# Reading side-chain changes in a minibinder for a PTS EIIB domain

The target is a PTS EIIB type-1 domain-containing protein from Gleimia, possibly just one domain of it.

Target sequence: MTQKALQLIAGLGGTSNLIELEPCLMRIRAHVKNPHLVNEQLIRETNPLAVVCSGNYVQIVTGPDADGVVAQMQRELI

Starting binder, 88 residues: SRRRRLRRKARIVVRLIRRVARRLRRRGYDVEVNARLTPNGSLEITMRSEDGELSRIFDKMLDIIEFFLEDDDKEAEEIEEEFREILA

Predicted structure:
């Protein structure tokens, strides 16, 4: 869980690129500052069900552990 | 079995995502889609668009997919109708 959370933050461009994170069902909704800093391959290495990008918004379907992953990611942002 | 049912649902999801992607492209959107069922039966989806205006459509699609995969009572006919309504 901690390693997945850290790798997702890195794939989203690091903590400085994250405006907001929100859990939803089995996924993470991420609002990023610069979508060109997003490294989809790093995200894919966490084995998500889906990676969906539109403009400055990235959604990652992680499965039933999504709430726990978001909580861990949010702790790393503080 | 439950595994067999989940694989059927995943195949339906792949087909519907590809159909929506084709319809979006016909409407002039530049969208990239990779959707497949892995050999071990896992669903893998990537969708990308530089146009932020698709974010609402993608969000609705993900809601529908997640409820379909999570809810054992959700039927294929329901998800097909919900996908049709996204683009209506």
């Amino acid at each position: 869980m901690t390693q997945k959370a850290l790798q997702l933050i890195a794939g989203l461009g690091g903590t400085s690129n994250l405006i907001e994170l929100e859990p939803c069902l089995m996924r993470i909704r991420a609002h990023v500052k610069n979508p060109h800093l997003v490294n989809e391959q790093l995200i894919r290495e966490t084995n998500p069900l889906a990676v969906v990008c539109s403009g400055n918004y990235v959604q990652i379907v992680t499965g039933p552990d999504a709430d726990g992953v978001v909580a861990q990611m949010q702790r790393e942002l503080i | 079995s439950r595994r067999r049912r989940l694989r059927r649902k995943a195949r339906i999801v792949v087909r519907l995502i590809r159909r929506v992607a084709r319809r979006l492209r016909r409407r002039g959107y530049d969208v990239e889609v990779n959707a497949r069922l892995t050999p071990n039966g896992s669903l893998e989806i990537t969708m990308r668009s530089e146009d932020g205006e698709l974010s609402r459509i993608f969000d609705k699609m993900l809601d529908i997919i997640e409820f379909f995969l999570e809810d054992d009572d959700k039927e294929a006919e329901e998800i097909e109708e919900e996908f049709r309504e996204i683009l209506a």

The site includes the target's L49–S54 strand, nearby strand residues R27, R29, Y57, Q59 and V61, loop residues L25 and M26, and helical E40 and R44. The binder meets it with its second strand and second helix.

Every structure and binding effect here is a computed estimate, not a measurement. Each mutant is made from, and compared with, the working design, the best so far. Substitutions are always in the binder, and target residues are marked as such.

## D59E/E66Q

Does D59E/E66Q lower binding?

Result: Yes, predicted binding falls sharply. Both helix positions lose their salt bridges to target R27, although E59 still pairs with target R29. Neutral Q66 also gives up packing on target L25 and a hydrogen bond to the target's M26 backbone. Leaving the arginine with fewer acidic partners may contribute.

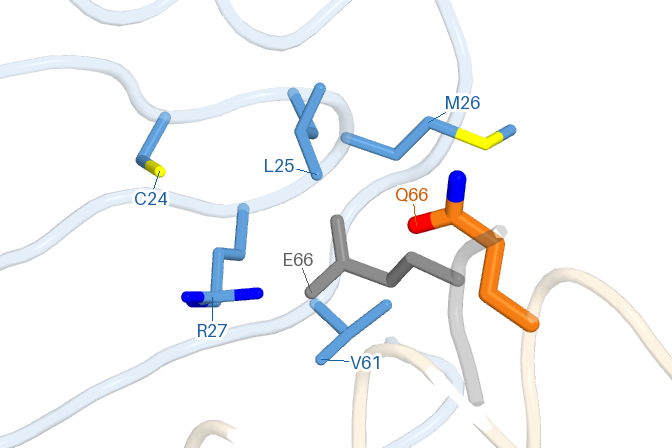
E66Q beside target L25, M26 and R27, with the old side chain gray, the new one orange and target residues blue. Only one of the repeated predictions is pictured each time, with dashes for its possible hydrogen bonds; the discussion ignores those that don't recur across predictions.

## L54T/D59Y

How does L54T/D59Y compare with the working design?

Result: It is predicted to bind far worse, with no reliable placement on the target. Binder L54 only grazed target S54, whereas D59 paired with target R27 and R29. A bulky tyrosine may crowd that spot, but either substitution could be responsible.

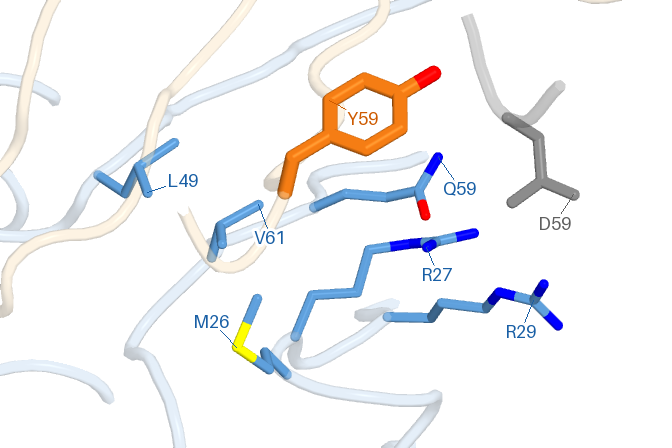
D59Y, laid onto the earlier pose, near target R27, R29 and Q59.

## E44S/L69R

Would E44S/L69R compromise the binder's hold?

Result: Yes, the modelled hold weakens. Both original residues made only glancing contact. Now S44 hydrogen-bonds to target R44, and R69 rests against target L49. These added contacts do not explain the decline.

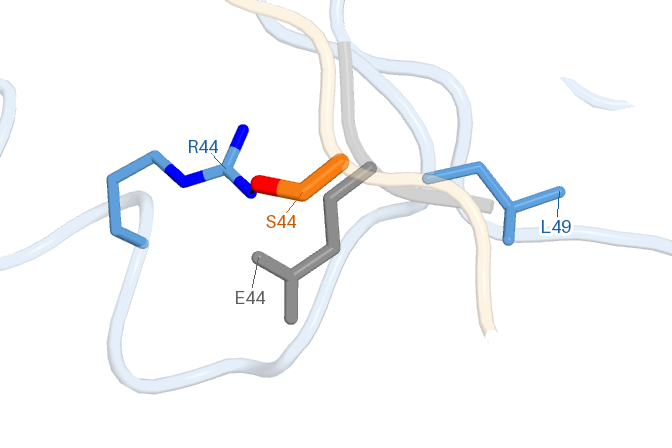
E44S near target R44 and L49.

## T46S

What does T46S do to binding?

Result: It enhances predicted binding and becomes the working design. This strand residue's hydrogen bond switches from target R44 to target E40. Elsewhere, binder S55, F58 and E70 gain packing on target Y57, C53 and M26, respectively. Removing a methyl group while keeping the hydroxyl may let the binder settle more closely.

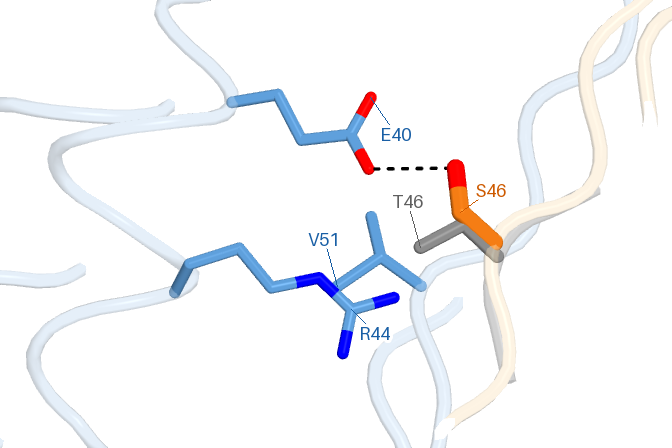
T46S among target E40, R44 and V51.

## L62Y

Does binding get better or worse with L62Y?

Result: Much worse, by prediction, and no dependable pose emerges. Binder L62 reached from the helix to pack against target R27, V52 and Q59. A larger ring with a polar tip probably fits that space poorly.

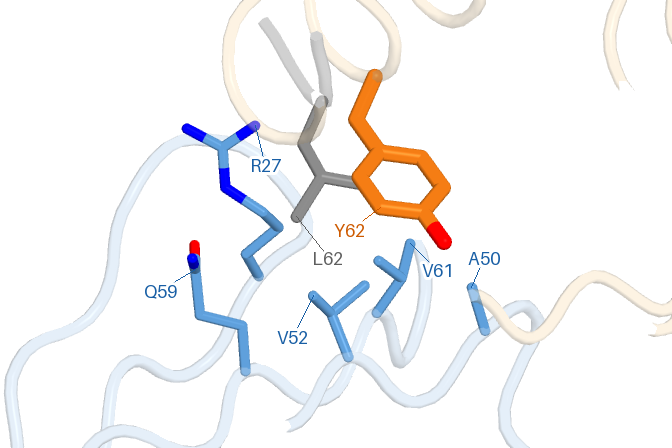
L62Y amid target R27, V52 and Q59.

## E66V

Is binding impaired by E66V?

Result: Yes, the prediction is weaker binding. Valine keeps the packing on target L25 and M26, but loses the salt bridge and packing with target R27 and the hydrogen bond to the target's M26 backbone. This single substitution suggests that glutamate's reach and charge both matter here.

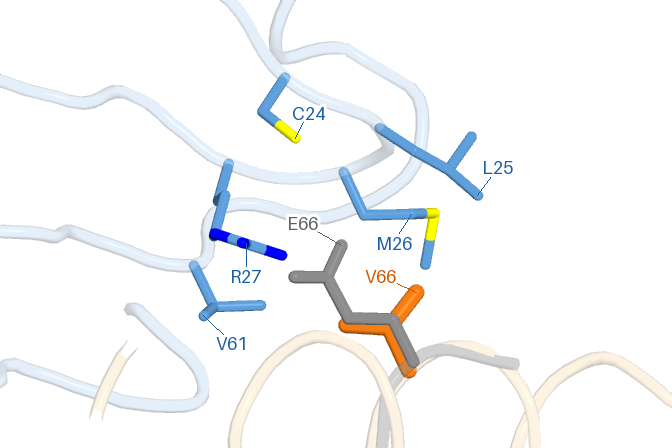
E66V beside target L25, M26 and R27.

## L54V/E70G

Does binding drop after L54V/E70G?

Result: Yes, a steep drop is predicted, and the binder's position becomes uncertain. Binder L54 hardly met the target, while E70 lay against target M26. Glycine removes that side chain, and both replacements favor a helix less, so destabilization of the binder is plausible.

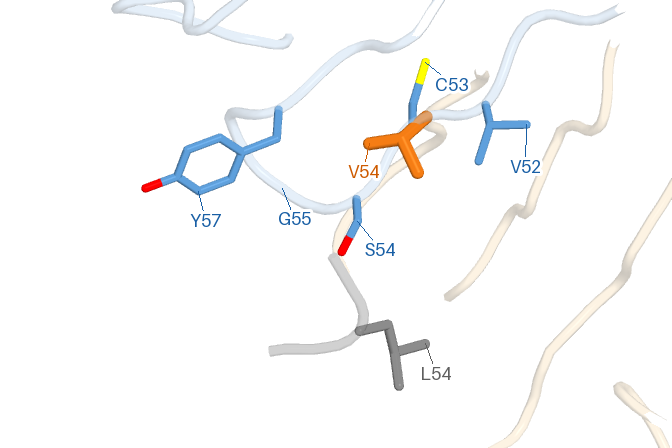
L54V, superposed on the earlier pose, near target S54 and Y57.

## I45P/D59L

How does the binder fare following I45P/D59L?

Result: It is expected to bind far worse, and no convincing complex forms. Binder I45 paired its backbone with target L49 and V51, and proline lacks the amide hydrogen that full strand pairing needs. Leucine at 59 also cannot keep the salt bridges to target R27 and R29. The two effects cannot be separated.

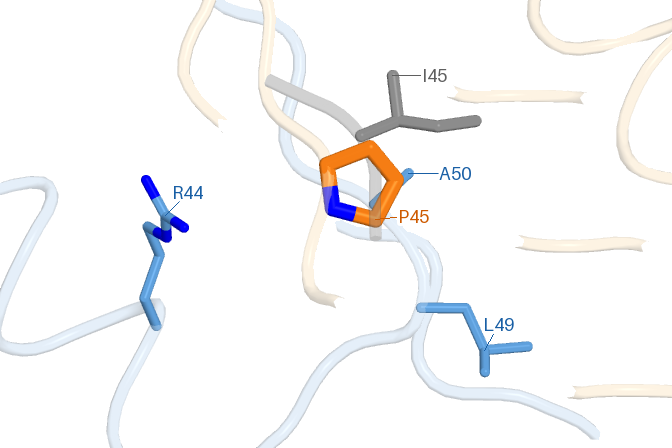
I45P near target R44, L49 and A50.

## R48M/S49W

Is R48M/S49W likely to loosen the hold?

Result: Yes, the computed hold loosens greatly, and the pose shifts. M48 loses arginine's salt bridge to target E40. W49 leans on target S54 in place of serine's backbone bonds to target C53 and G55, and binder I45 loses its pairing with target L49. The shared sheet appears to be coming apart.

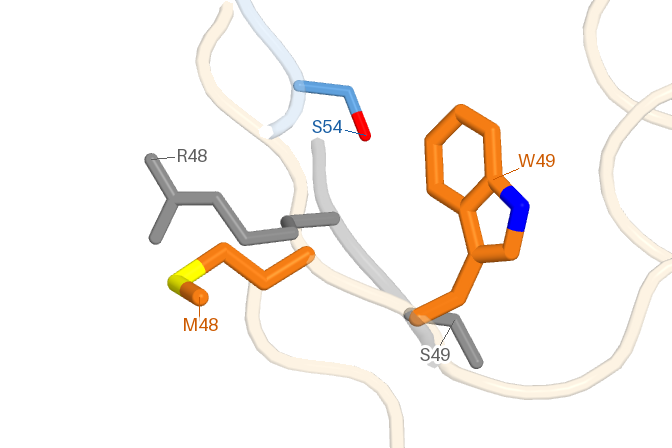
S49W and R48M near target S54, with the old binder laid onto the new pose.

## G52E/D59S

What effect does G52E/D59S have?

Result: Predicted binding improves, and both substitutions join the working design. In the helix, E52 packs against target Y57, replacing glycine's backbone bond to target S54. S59 gives up the salt bridges to target R27 and R29, but keeps a backbone hydrogen bond to that R27 and bonds to target Q59. Those salt bridges thus seem dispensable in this pairing, though neither substitution can take sole credit.

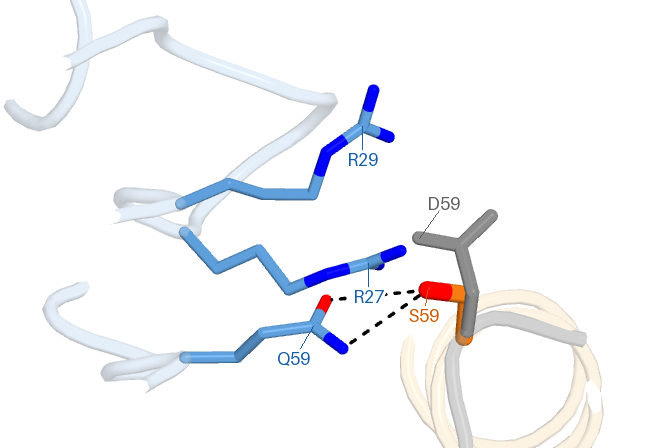
D59S near target R27, R29 and Q59.

## S49W/E52L

Is binding stronger or weaker with S49W/E52L?

Result: Far weaker, in the prediction. W49 again trades backbone bonds to target C53 and G55 for packing on target S54. L52 loses glutamate's contact with target Y57 and finds no stable partner. The repeated loss of pairing suggests that tryptophan is too large for this strand position, although it is never tested alone.

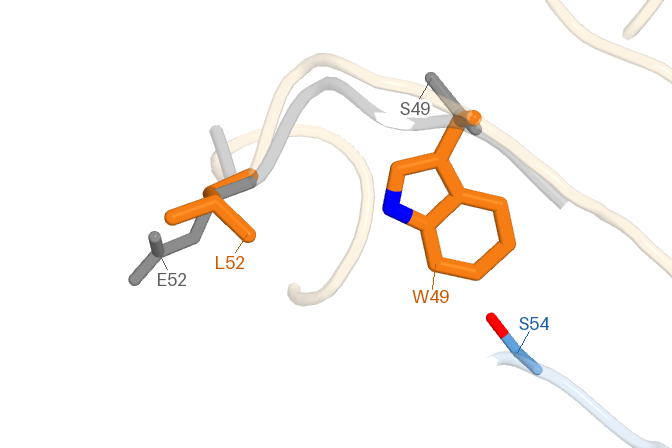
S49W and E52L with target S54, the old binder superposed on the new pose.

## D51T

Does D51T impair binding?

Result: No, predicted binding is roughly preserved, and the working design keeps D51. Either residue in this loop only brushes target S54 and G55, which probably explains the tolerance.

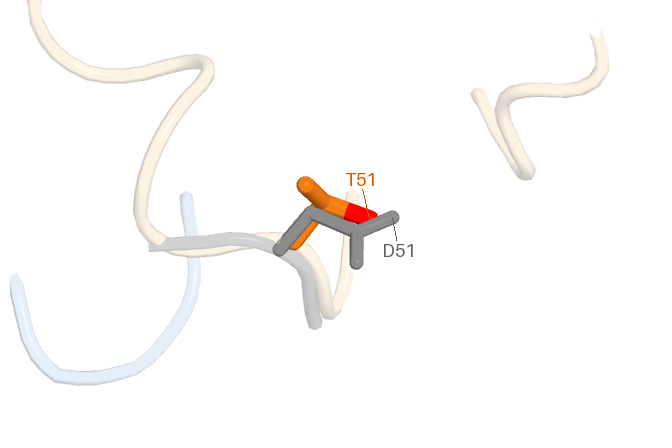
D51T, with no target residue close enough to be drawn.

## D63L/E70I

Does binding go down after D63L/E70I?

Result: Yes, it is predicted to decline. These helix positions still pack on target L25 and M26, respectively, but L63 cannot form aspartate's salt bridge to target R27. Binder S59 also loses its backbone bond to that arginine. Greasier side chains apparently fail to compensate for these polar contacts.

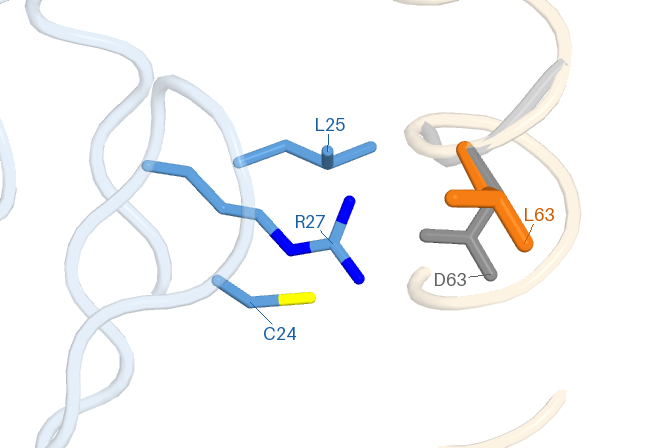
D63L beside target C24, L25 and R27.

## L43Q/L62F

How does L43Q/L62F measure up to the working design?

Result: Its modelled binding is worse. On the strand, polar Q43 largely gives up leucine's packing on target L49. F62 keeps target R27 and V52, loses target Q59, and reaches target A50 and V61. The cost could come from the lost hydrophobic contact, the ring's bulk, or both.

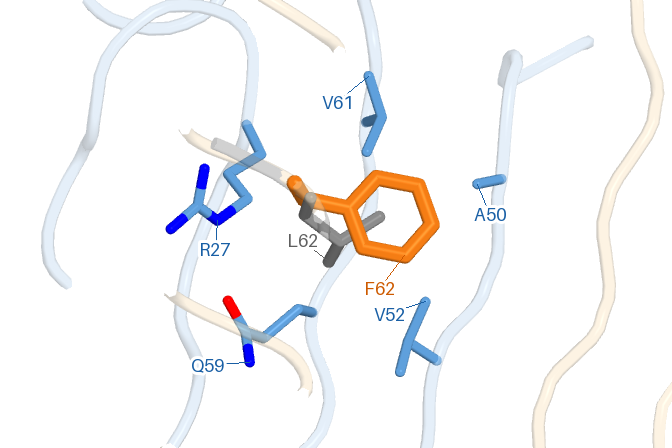
L62F among target R27, A50, V52, Q59 and V61.

## L62R/L69I

Would L62R/L69I weaken the grip?

Result: Yes, the predicted grip is far weaker, with no trustworthy binding arrangement. Binder L69 scarcely reached target L49, so position 62 is the likelier cause. Arginine there would put a long, positive side chain beside target R27 and hydrophobic V52, where leucine had packed.

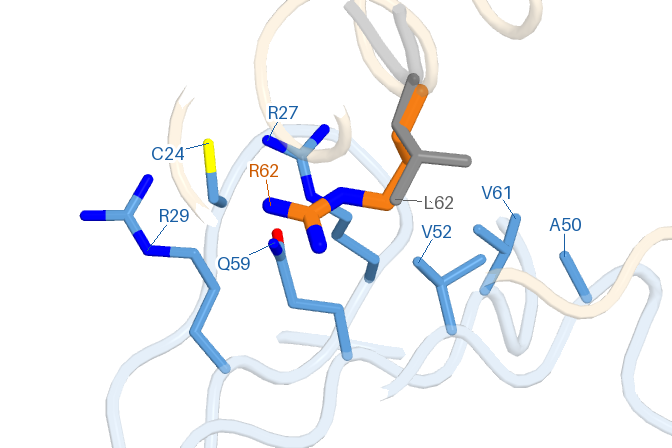
L62R, placed on the earlier pose, near target R27, R29 and V52.

## M47I/S55T

How does M47I/S55T affect binding?

Result: It strengthens predicted binding, and both substitutions are kept. Like methionine, I47 pairs its backbone with target V51 and C53 and packs on target V52, but its branched side chain may stabilize the strand better. In the helix, T55 hydrogen-bonds to both the backbone and side chain of target S54 while staying against target Y57. Either change could supply the gain.

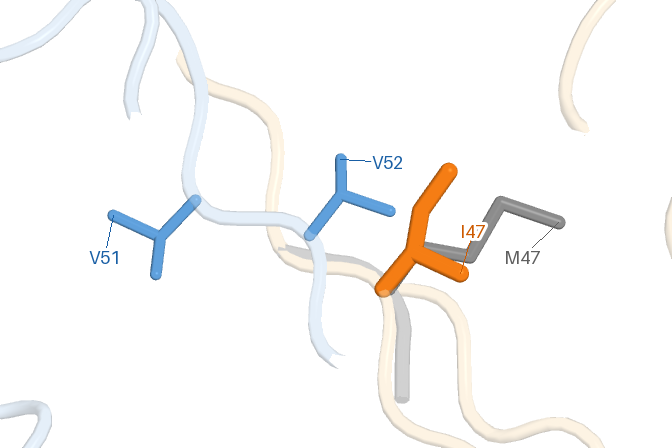
M47I beside target V51 and V52.

## What the target wants

The best design combines T46S, M47I, G52E, S55T and D59S. It has a confidently modelled interface and is predicted to bind far better than the start.

Final sequence: SRRRRLRRKARIVVRLIRRVARRLRRRGYDVEVNARLTPNGSLEISIRSEDEELTRIFSKMLDIIEFFLEDDDKEAEEIEEEFREILA

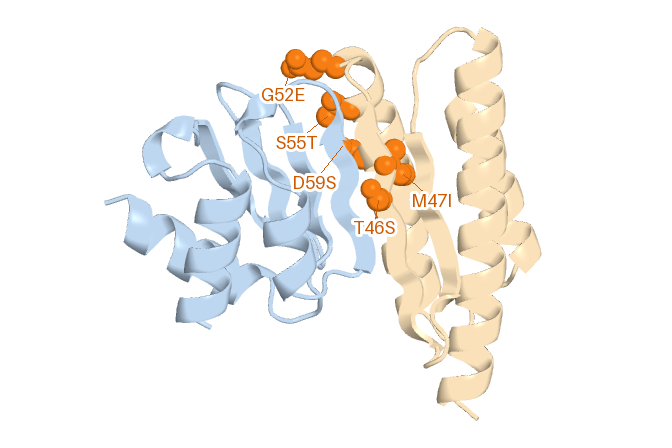
The final complex, with the target pale blue, the binder pale orange and side chains that differ from the start as orange spheres.

The predictions favor a binder strand whose residues 45, 47 and 49 pair with the target's L49–G55 backbone. It carries hydrophobic side chains at 43, 45 and 47, a small serine at 49, and serine 46 and arginine 48 facing target E40.

On the binder's helix, they favor leucine 62 and phenylalanine 58 against target V52, and acids at 63 and 66 around target R27. Phenylalanine 67 and glutamate 70 cover target L25 and M26. Glutamate 52 and threonine 55 suit the area around target Y57, and a small polar residue at 59 suits target Q59.

They disfavor tyrosine at 62 and valine at 66. With less certainty, because these came in pairs, they also disfavor proline at 45, tryptophan at 49, larger residues at 59, phenylalanine or arginine at 62, loss of the acid at 63, and glycine at 70.